Q: The target is a response regulatory domain-containing protein from Hydrogenophaga: MCSAQHFSADESPLQLLVVCPRGERLETVRELTRSWVRSAQILWTADPGDALRRAREEPLVLAIVDARLDRASGHALSRSLAQHRADIDVLRFDESATLASPSQPSTWLWAELPRAIRWWVQRHQQPSPAIVYQ

The starting design is a 75-residue minibinder: MSRRERLEREYARLLAQYVRLQAGYAEMFAEMVREAARRGEGVDPEALSSFLRAYRRSQRWYERRLEELERELRQ

Predicted structure:
């Protein structure tokens, strides 16, 4: 759907939340999302509790989450987002191979960050028909 | 498992991740070029600069870790 829009002084950027420790990973995520996700506002926190608070208050479209922080909360962040803000896409990242577990959510390797972002951008920009499987 | 076996396993794991990282960045770059060509333009210099900084940061991290493991394996 093409929008011939009302211009306001304020274009709404896509709001992305990065939940990870301060350091090289954060800077890589910032640089990569800046290069690929146009008009993005990148919010950051190292605290899963703050991440949940922001998810309630902000119009987030994507959360990039360090799996170590999510595990430290017993996966409370992943569960709460899935339960209360299913409209937010969540990409979880880890340093090592994901161990199989009945309660373990899917995780990308940090090395796969460029592929995960590319996958998300492609999916976010391409509407899909609703398909119900039983 | 011996020290050498642990180091060899970690080296193989990191090397596999490094190959995946390089493939992912190559795929992103190819897409940036295709999008620019579709618009009849060159790649946006600011987007390219941010992309290259992200790539180089990730590359240095993996190269350092692989070099460290290589040194340990030579002992």
């Amino acid at each position: 759907m093409c929008s011939a829009q009302h211009f306001s002084a304020d274009e709404s950027p896509l709001q992305l939340l990065v939940v990870c420790p301060r350091g090289e990973r954060l800077e890589t995520v910032r640089e990569l999302t800046r290069s690929w996700v146009r008009s993005a506002q990148i919010l950051w926190t190292a605290d899963p509790g703050d991440a949940l608070r922001r998810a309630r208050e902000e119009p987030l479209v994507l959360a990039i989450v360090d799996a170590r922080l999510d595990r430290a909360s017993g996966h409370a962040l992943s569960r709460s987002l899935a339960q209360h803000r299913a409209d937010i896409d969540v990409l979880r990242f880890d340093e090592s191979a994901t161990l199989a577990s009945p309660s373990q959510p899917s995780t990308w390797l940090w090395a796969e960050l460029p592929r995960a972002i590319r996958w998300w951008v492609q999916r976010h920009q391409q509407p899909s028909p609703a398909i119900v499987y039983q | 498992m011996s020290r050498r076996e642990r180091l060899e396993r970690e080296y193989a794991r990191l090397l596999a991740q490094y190959v995946r990282l390089q493939a992912g960045y190559a795929e992103m770059f190819a897409e940036m070029v295709r999008e620019a060509a579709r618009r009849g333009e060159g790649v946006d210099p600011e987007a390219l600069s941010s992309f290259l900084r992200a790539y180089r940061r990730s590359q240095r991290w993996y190269e350092r870790r692989l070099e460290e493991l290589e040194r340990e394996l030579r002992q």

How does it sit on the target?

A: Binder helix 1 lays Tyr25, Met28 and Met32 across a hydrophobic patch formed by target Leu32, Trp36 and Pro114, beside target Arg115 and Arg118. Helix 2 follows the target helix from Glu24 to Ser35. These structures are computed, and every verdict on binding comes from a prediction, not a measurement.

Q: Binder Glu27, in helix 1, forms salt bridges with target Arg115 and Arg118. What does E27V do?

A: Predicted affinity holds about level, so the starting design remains the running best. Valine loses the bridges but rests against target Arg118, and binder Arg34 no longer sits close to that like charge. These changes may offset one another.

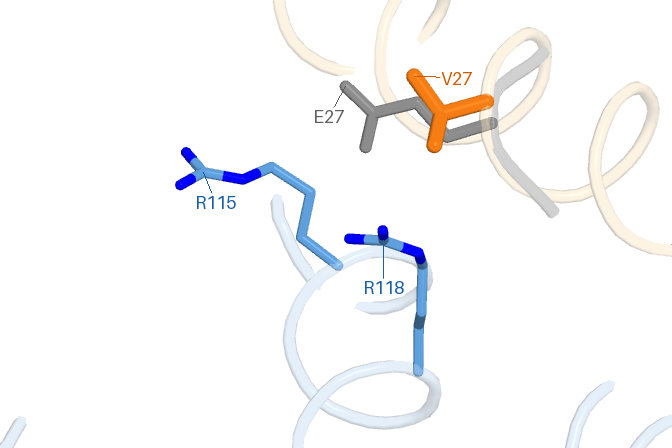
E27V is shown with the old side chain in gray, the new one in orange, and target Arg115 and Arg118 in blue. Each close-up shows one of several predicted models, with close polar atoms joined by dashes; a bond that most other predictions lack is treated as absent in the text.

Q: Binder Arg20, also in helix 1, pairs with target Glu112 and lies near target Arg115. What about R20I?

A: Predicted affinity rises, and this mutant becomes the running best. Isoleucine nestles against target Ala111. Nonpolar contact and relief from charge repulsion probably outweigh losing the salt bridge and a hydrogen bond from binder Ser50 to target Glu31.

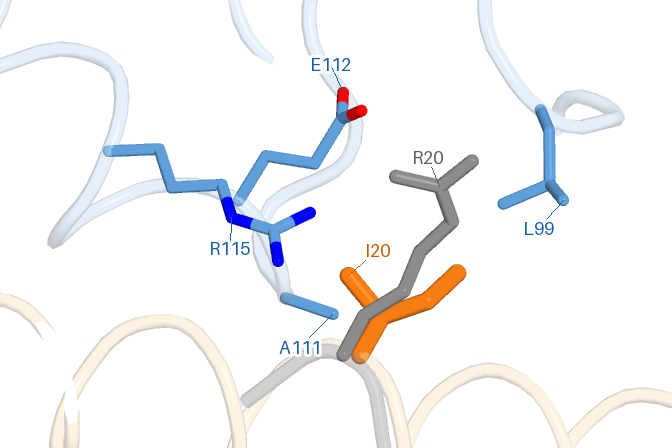
R20I is shown with target Ala111, Glu112 and Arg115.

Q: In helix 2, binder Phe51 only grazes target Leu32 and Ser35. How does F51V fare?

A: It scores about even with the running best and is not kept. Valine contacts target Leu32 and the binder shifts, gaining a hydrogen bond to target Thr28 while losing packing elsewhere, apparently an even trade.

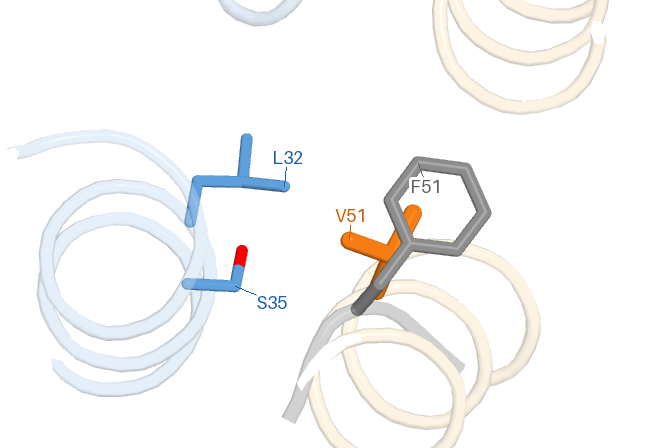
F51V appears beside target Leu32 and Ser35.

Q: Binder Ala47, in helix 2, hydrogen-bonds through its backbone to target Ser35. What follows from A47H?

A: Expected affinity hardly moves, so alanine stays. Histidine leans on the same serine, suggesting that the larger side chain finds little extra to hold.

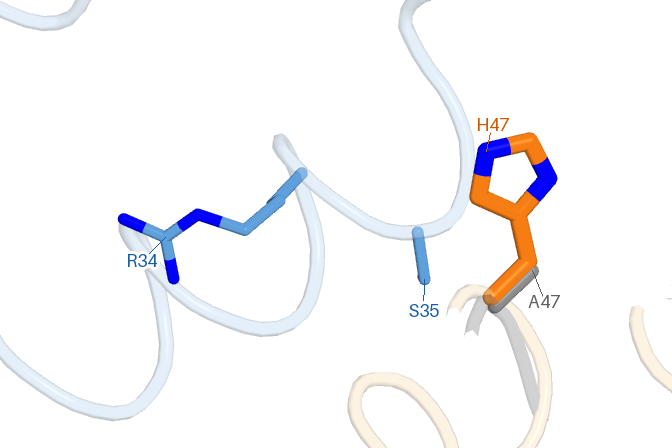
A47H is drawn with target Arg34 and Ser35.

Q: Binder Glu31 touches target Trp36 and pairs with Arg118. Binder Arg57 lies along target Glu24, Glu27 and Thr28, bridging to Glu24. What if E31Y and R57H come together?

A: The mutant scores below the running best and is dropped. In a shifted pose, tyrosine still touches target Trp36, while histidine reaches only target Glu27. The lost salt bridges are a plausible cause, though neither replacement can be singled out.

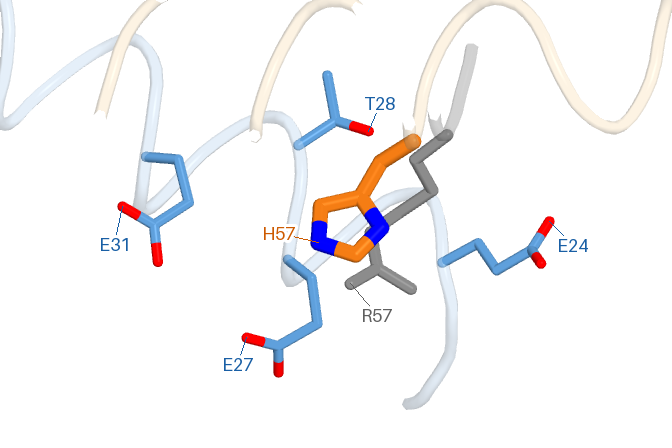
R57H is shown with target Glu24, Glu27, Thr28 and Glu31.

Q: In helix 1, binder Arg13 hydrogen-bonds to the backbone of target Glu95, while binder Arg38 has no lasting partner. And R13F with R38M?

A: Predicted affinity is essentially unchanged, and neither is carried forward. Phenylalanine lies against target Ser96 and Ala97, and methionine skims target Tyr133. Binder Tyr62 gains a hydrogen bond to the backbone of target Ala111, perhaps making up for the one lost.

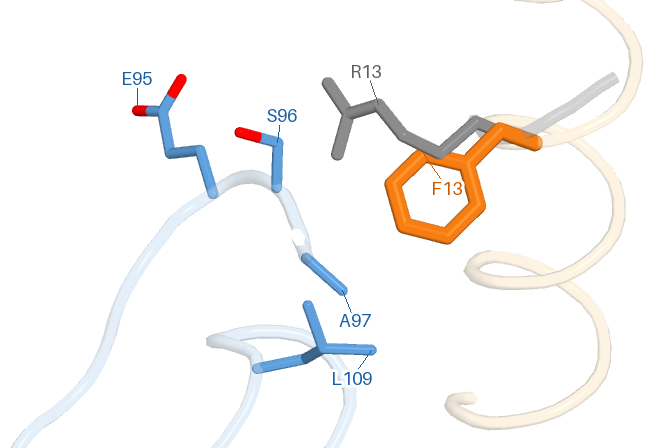
R13F appears with target Glu95, Ser96, Ala97 and Leu109.

Q: Binder Phe51 brushes target Leu32 and Ser35, and binder Arg53 bridges to target Glu31 near target Arg34. What do F51Q and R53Y give?

A: Predicted affinity falls sharply, and the pair is discarded. Glutamine presses against target Leu32, Ser35 and Trp36, while tyrosine touches target Glu31 without a salt bridge. Other helix 2 contacts loosen. A polar amide against a hydrophobic patch may be costly, as may the lost charge pair, but their effects cannot be separated.

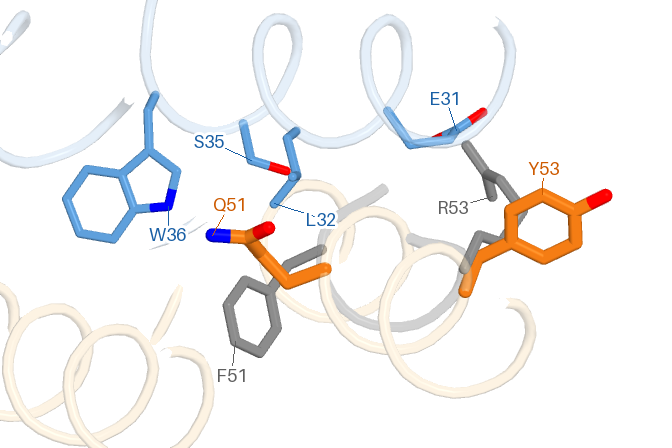
F51Q and R53Y are shown with target Glu31, Leu32, Ser35 and Trp36.

Q: Binder Arg13 bonds to the backbone of target Glu95, and binder Arg64, in helix 2, just reaches target Glu24. How about R13L with R64K?

A: This mutant roughly ties with the running best, which stands. Neither new side chain keeps hold of the target. The binder shifts and gains hydrogen bonds to target Gln122 and the backbone of Ala111, which may compensate.

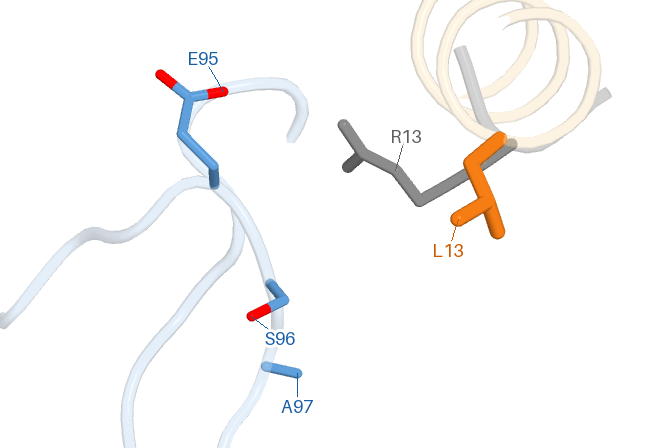
R13L is drawn beside target Glu95, Ser96 and Ala97.

Q: In helix 1, binder Met28 contacts target Leu32, Trp36, Pro114 and Ile117, while binder Glu31 touches target Trp36 and bridges to Arg118. What comes of M28L with E31T?

A: Together they are expected to enhance affinity, and both join R20I in the running best. Leucine occupies the same patch, touching target Arg118 in place of Ile117. Threonine stays against target Trp36 and hydrogen-bonds to Arg118. Shorter, less flexible side chains may fit here at a lower entropic cost, but the credit belongs to the pair.

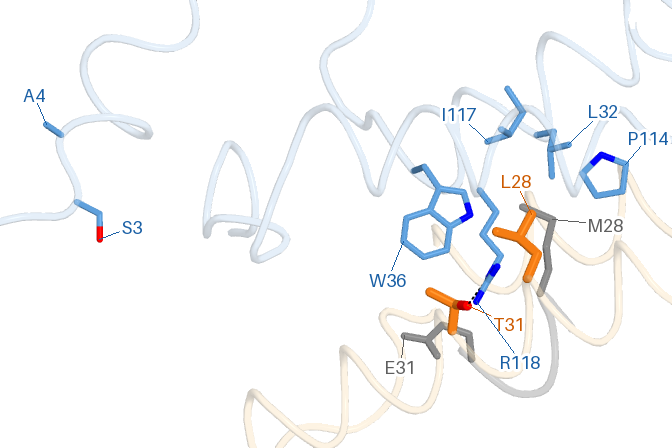
M28L and E31T appear with target Leu32, Trp36, Pro114, Ile117 and Arg118.

Q: Binder Ala23 makes glancing contact with target Arg115, and binder Ser50 rests on target Ser35. What happens with A23P and S50E?

A: The mutant scores far below the running best and is rejected. Proline has no stable partner, the pose changes, the new glutamate meets target Ala72, and binder Leu28 leaves target Trp36. Proline may distort helix 1, and glutamate may be repelled from its original site by target Glu31; either could contribute.

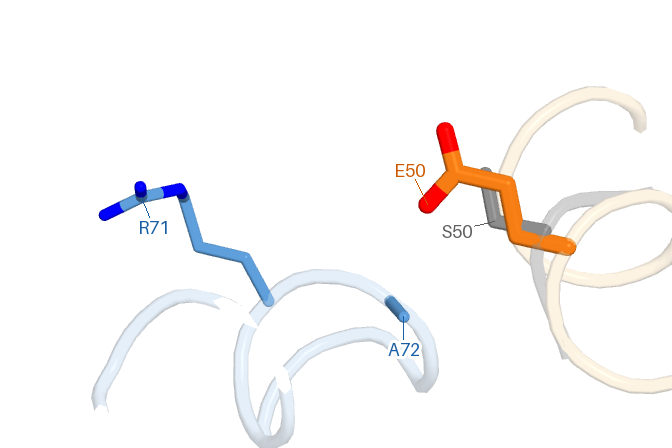
S50E is shown with target Arg71 and Ala72, the old binder overlaid on the new pose.

Q: Binder Met32 lies against target Trp36, while binder Arg39, further along helix 1, has no regular contact. What about M32V with R39Q?

A: They are expected to reduce affinity and are left out. Valine touches target Trp36 and Ile131, and glutamine grazes target Val132. Binder Glu27 gains a bridge to target Arg118, but binder Leu28 loses target Leu32. Valine, branched near the backbone and less suited to helices, might disturb the packing, though its effect is not isolated.

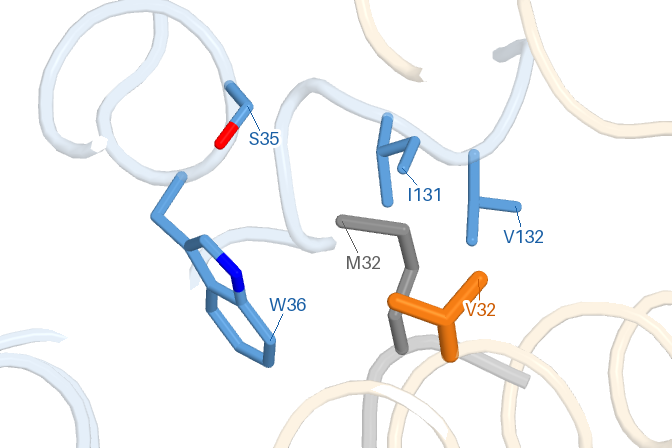
M32V is drawn with target Ser35, Trp36, Ile131 and Val132.

Q: Binder Ala54, in helix 2, sits against target Glu31 and Leu32, and binder Arg39 remains free of the target. How do R39H and A54K fare?

A: The mutant is markedly inferior by the score and is set aside. No reliable bound arrangement emerges, so there are no new contacts to read. A long, charged lysine probably cannot fit where alanine did, although histidine may share the blame.

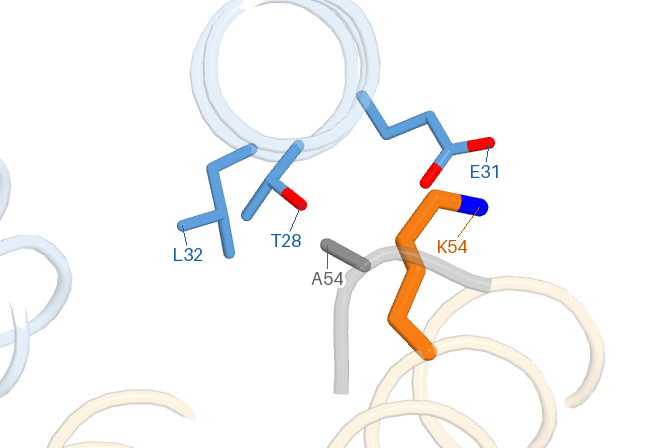
A54K appears with target Thr28, Glu31 and Leu32.

Q: Binder Glu27 now bridges to target Arg115 alone. What does E27H do?

A: Predicted affinity falls steeply, so glutamate stays. Histidine makes no persistent contact. The lost bridge probably matters, yet valine was tolerated earlier. That mutant touched target Arg118 and still had binder Glu31; with that neighbouring acid gone, the charge at binder position 27 may count for more.

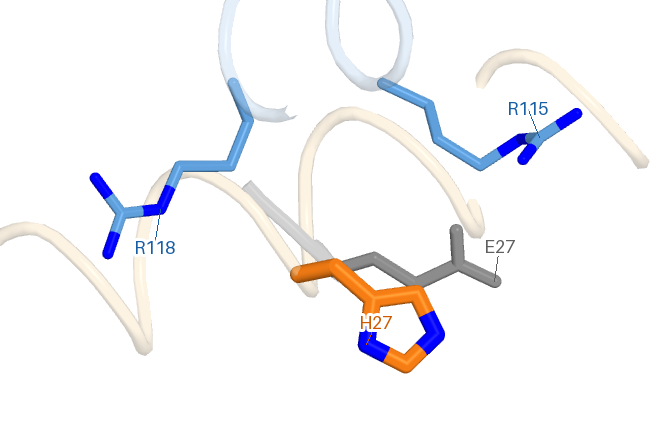
E27H is shown beside target Arg115 and Arg118.

Q: Binder Arg53 now rests against target Glu31 without a salt bridge. And R53V?

A: It scores much like the running best and is not adopted. Valine keeps that contact, so arginine's charge seems dispensable here. Binder Ser50 gains a hydrogen bond to target Glu31, while binder Arg57 loses some packing.

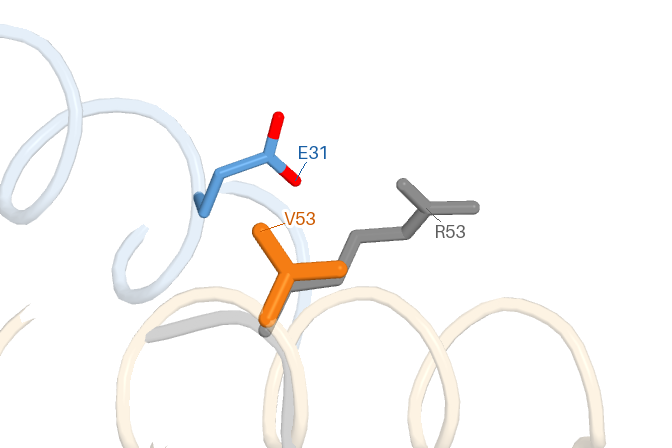
R53V is drawn with target Glu31.

Q: Returning to binder Glu27 and its bridge to target Arg115, what about E27Y?

A: This mutant is inferior by the score and is not kept. Tyrosine lies against target Arg118, as valine did. That contact may recover part of what histidine lost, but apparently cannot replace the charge pair in this background.

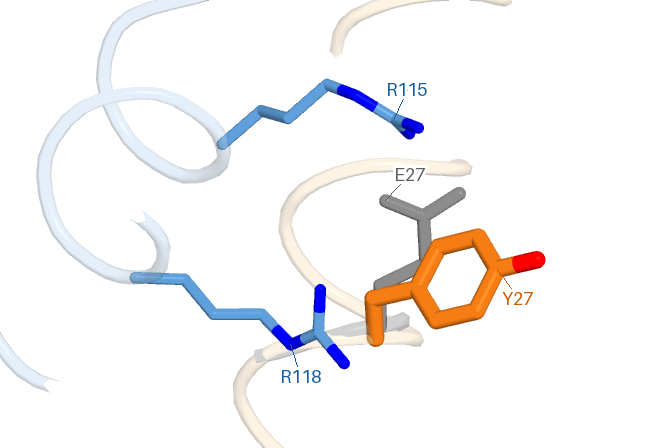
E27Y appears with target Arg115 and Arg118.

Q: Binder Trp61, in helix 2, lightly brushes target Glu24, Arg25 and Glu95. What follows from W61D?

A: Modelled affinity stays about where it was, and the running best is unchanged. Aspartate finds no stable partner, while binder Ile20 gains contact with target Glu112. Tolerance of so drastic a replacement suggests that the tryptophan adds little to the interface.

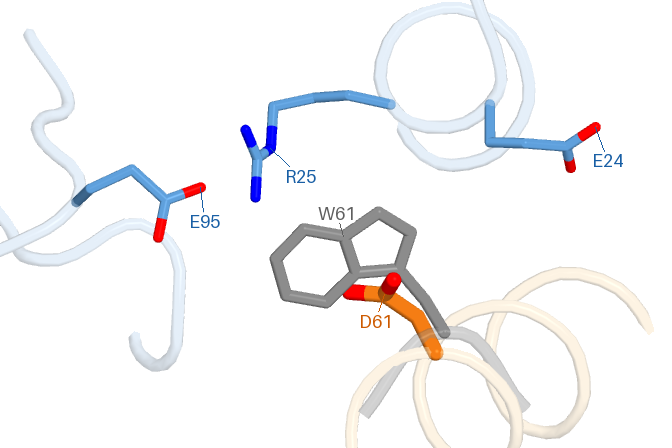
W61D is shown with target Glu24, Arg25 and Glu95.

Q: In helix 1, binder Leu21 contacts target Ala111, and binder Ala23 skims target Arg115. What do L21W and A23R give?

A: There is no clear change in predicted affinity, so neither is retained. Tryptophan spreads over target Thr28, Leu32, Ala111 and Pro114, but binder Leu28 loses target Leu32, and the new arginine approaches target Arg115. Added packing may be cancelled by that loss and by charge repulsion.

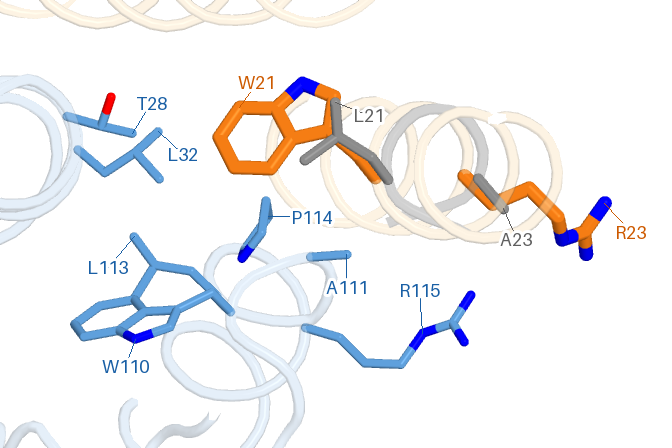
L21W and A23R are drawn with target Thr28, Leu32, Ala111, Pro114 and Arg115.

Q: Which design is best overall?

A: The one carrying R20I, M28L and E31T scores above the start and has a confidently predicted interface: MSRRERLEREYARLLAQYVILQAGYAELFATMVREAARRGEGVDPEALSSFLRAYRRSQRWYERRLEELERELRQ

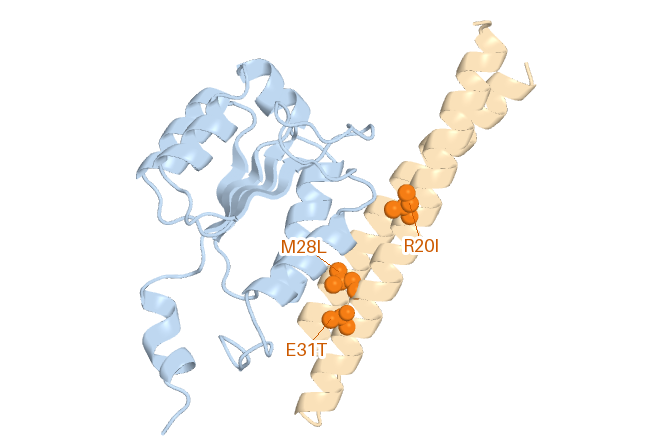
The final complex shows the target in pale blue and the binder in pale orange, with side chains that differ from the start as orange spheres.

Q: What does this target want from a binder?

A: On helix 1, the predictions favor nonpolar Ile20 and Leu21 against target Ala111, and Tyr25, Leu28 and Met32 over the patch of target Leu32, Trp36 and Pro114. Beside it, they favor an acid at binder position 27 for target Arg115 and, together with Leu28, a small polar Thr31 for target Arg118. Binder Arg13 and Gln17 bond to the backbone of target Glu95, though Arg13 appears replaceable.

On helix 2, they favor keeping small Ser50 and Ala54 against the target helix, with Arg57 reaching target Glu24. Binder positions 47, 51, 53 and 61 each tolerate a single replacement without gain.

They disfavor histidine or tyrosine at binder position 27. Less certainly, because these came in pairs, they argue against proline within helix 1, lysine at 54, glutamate at 50, glutamine at 51, valine at 32, and giving up the salt bridges at 31 and 57 together.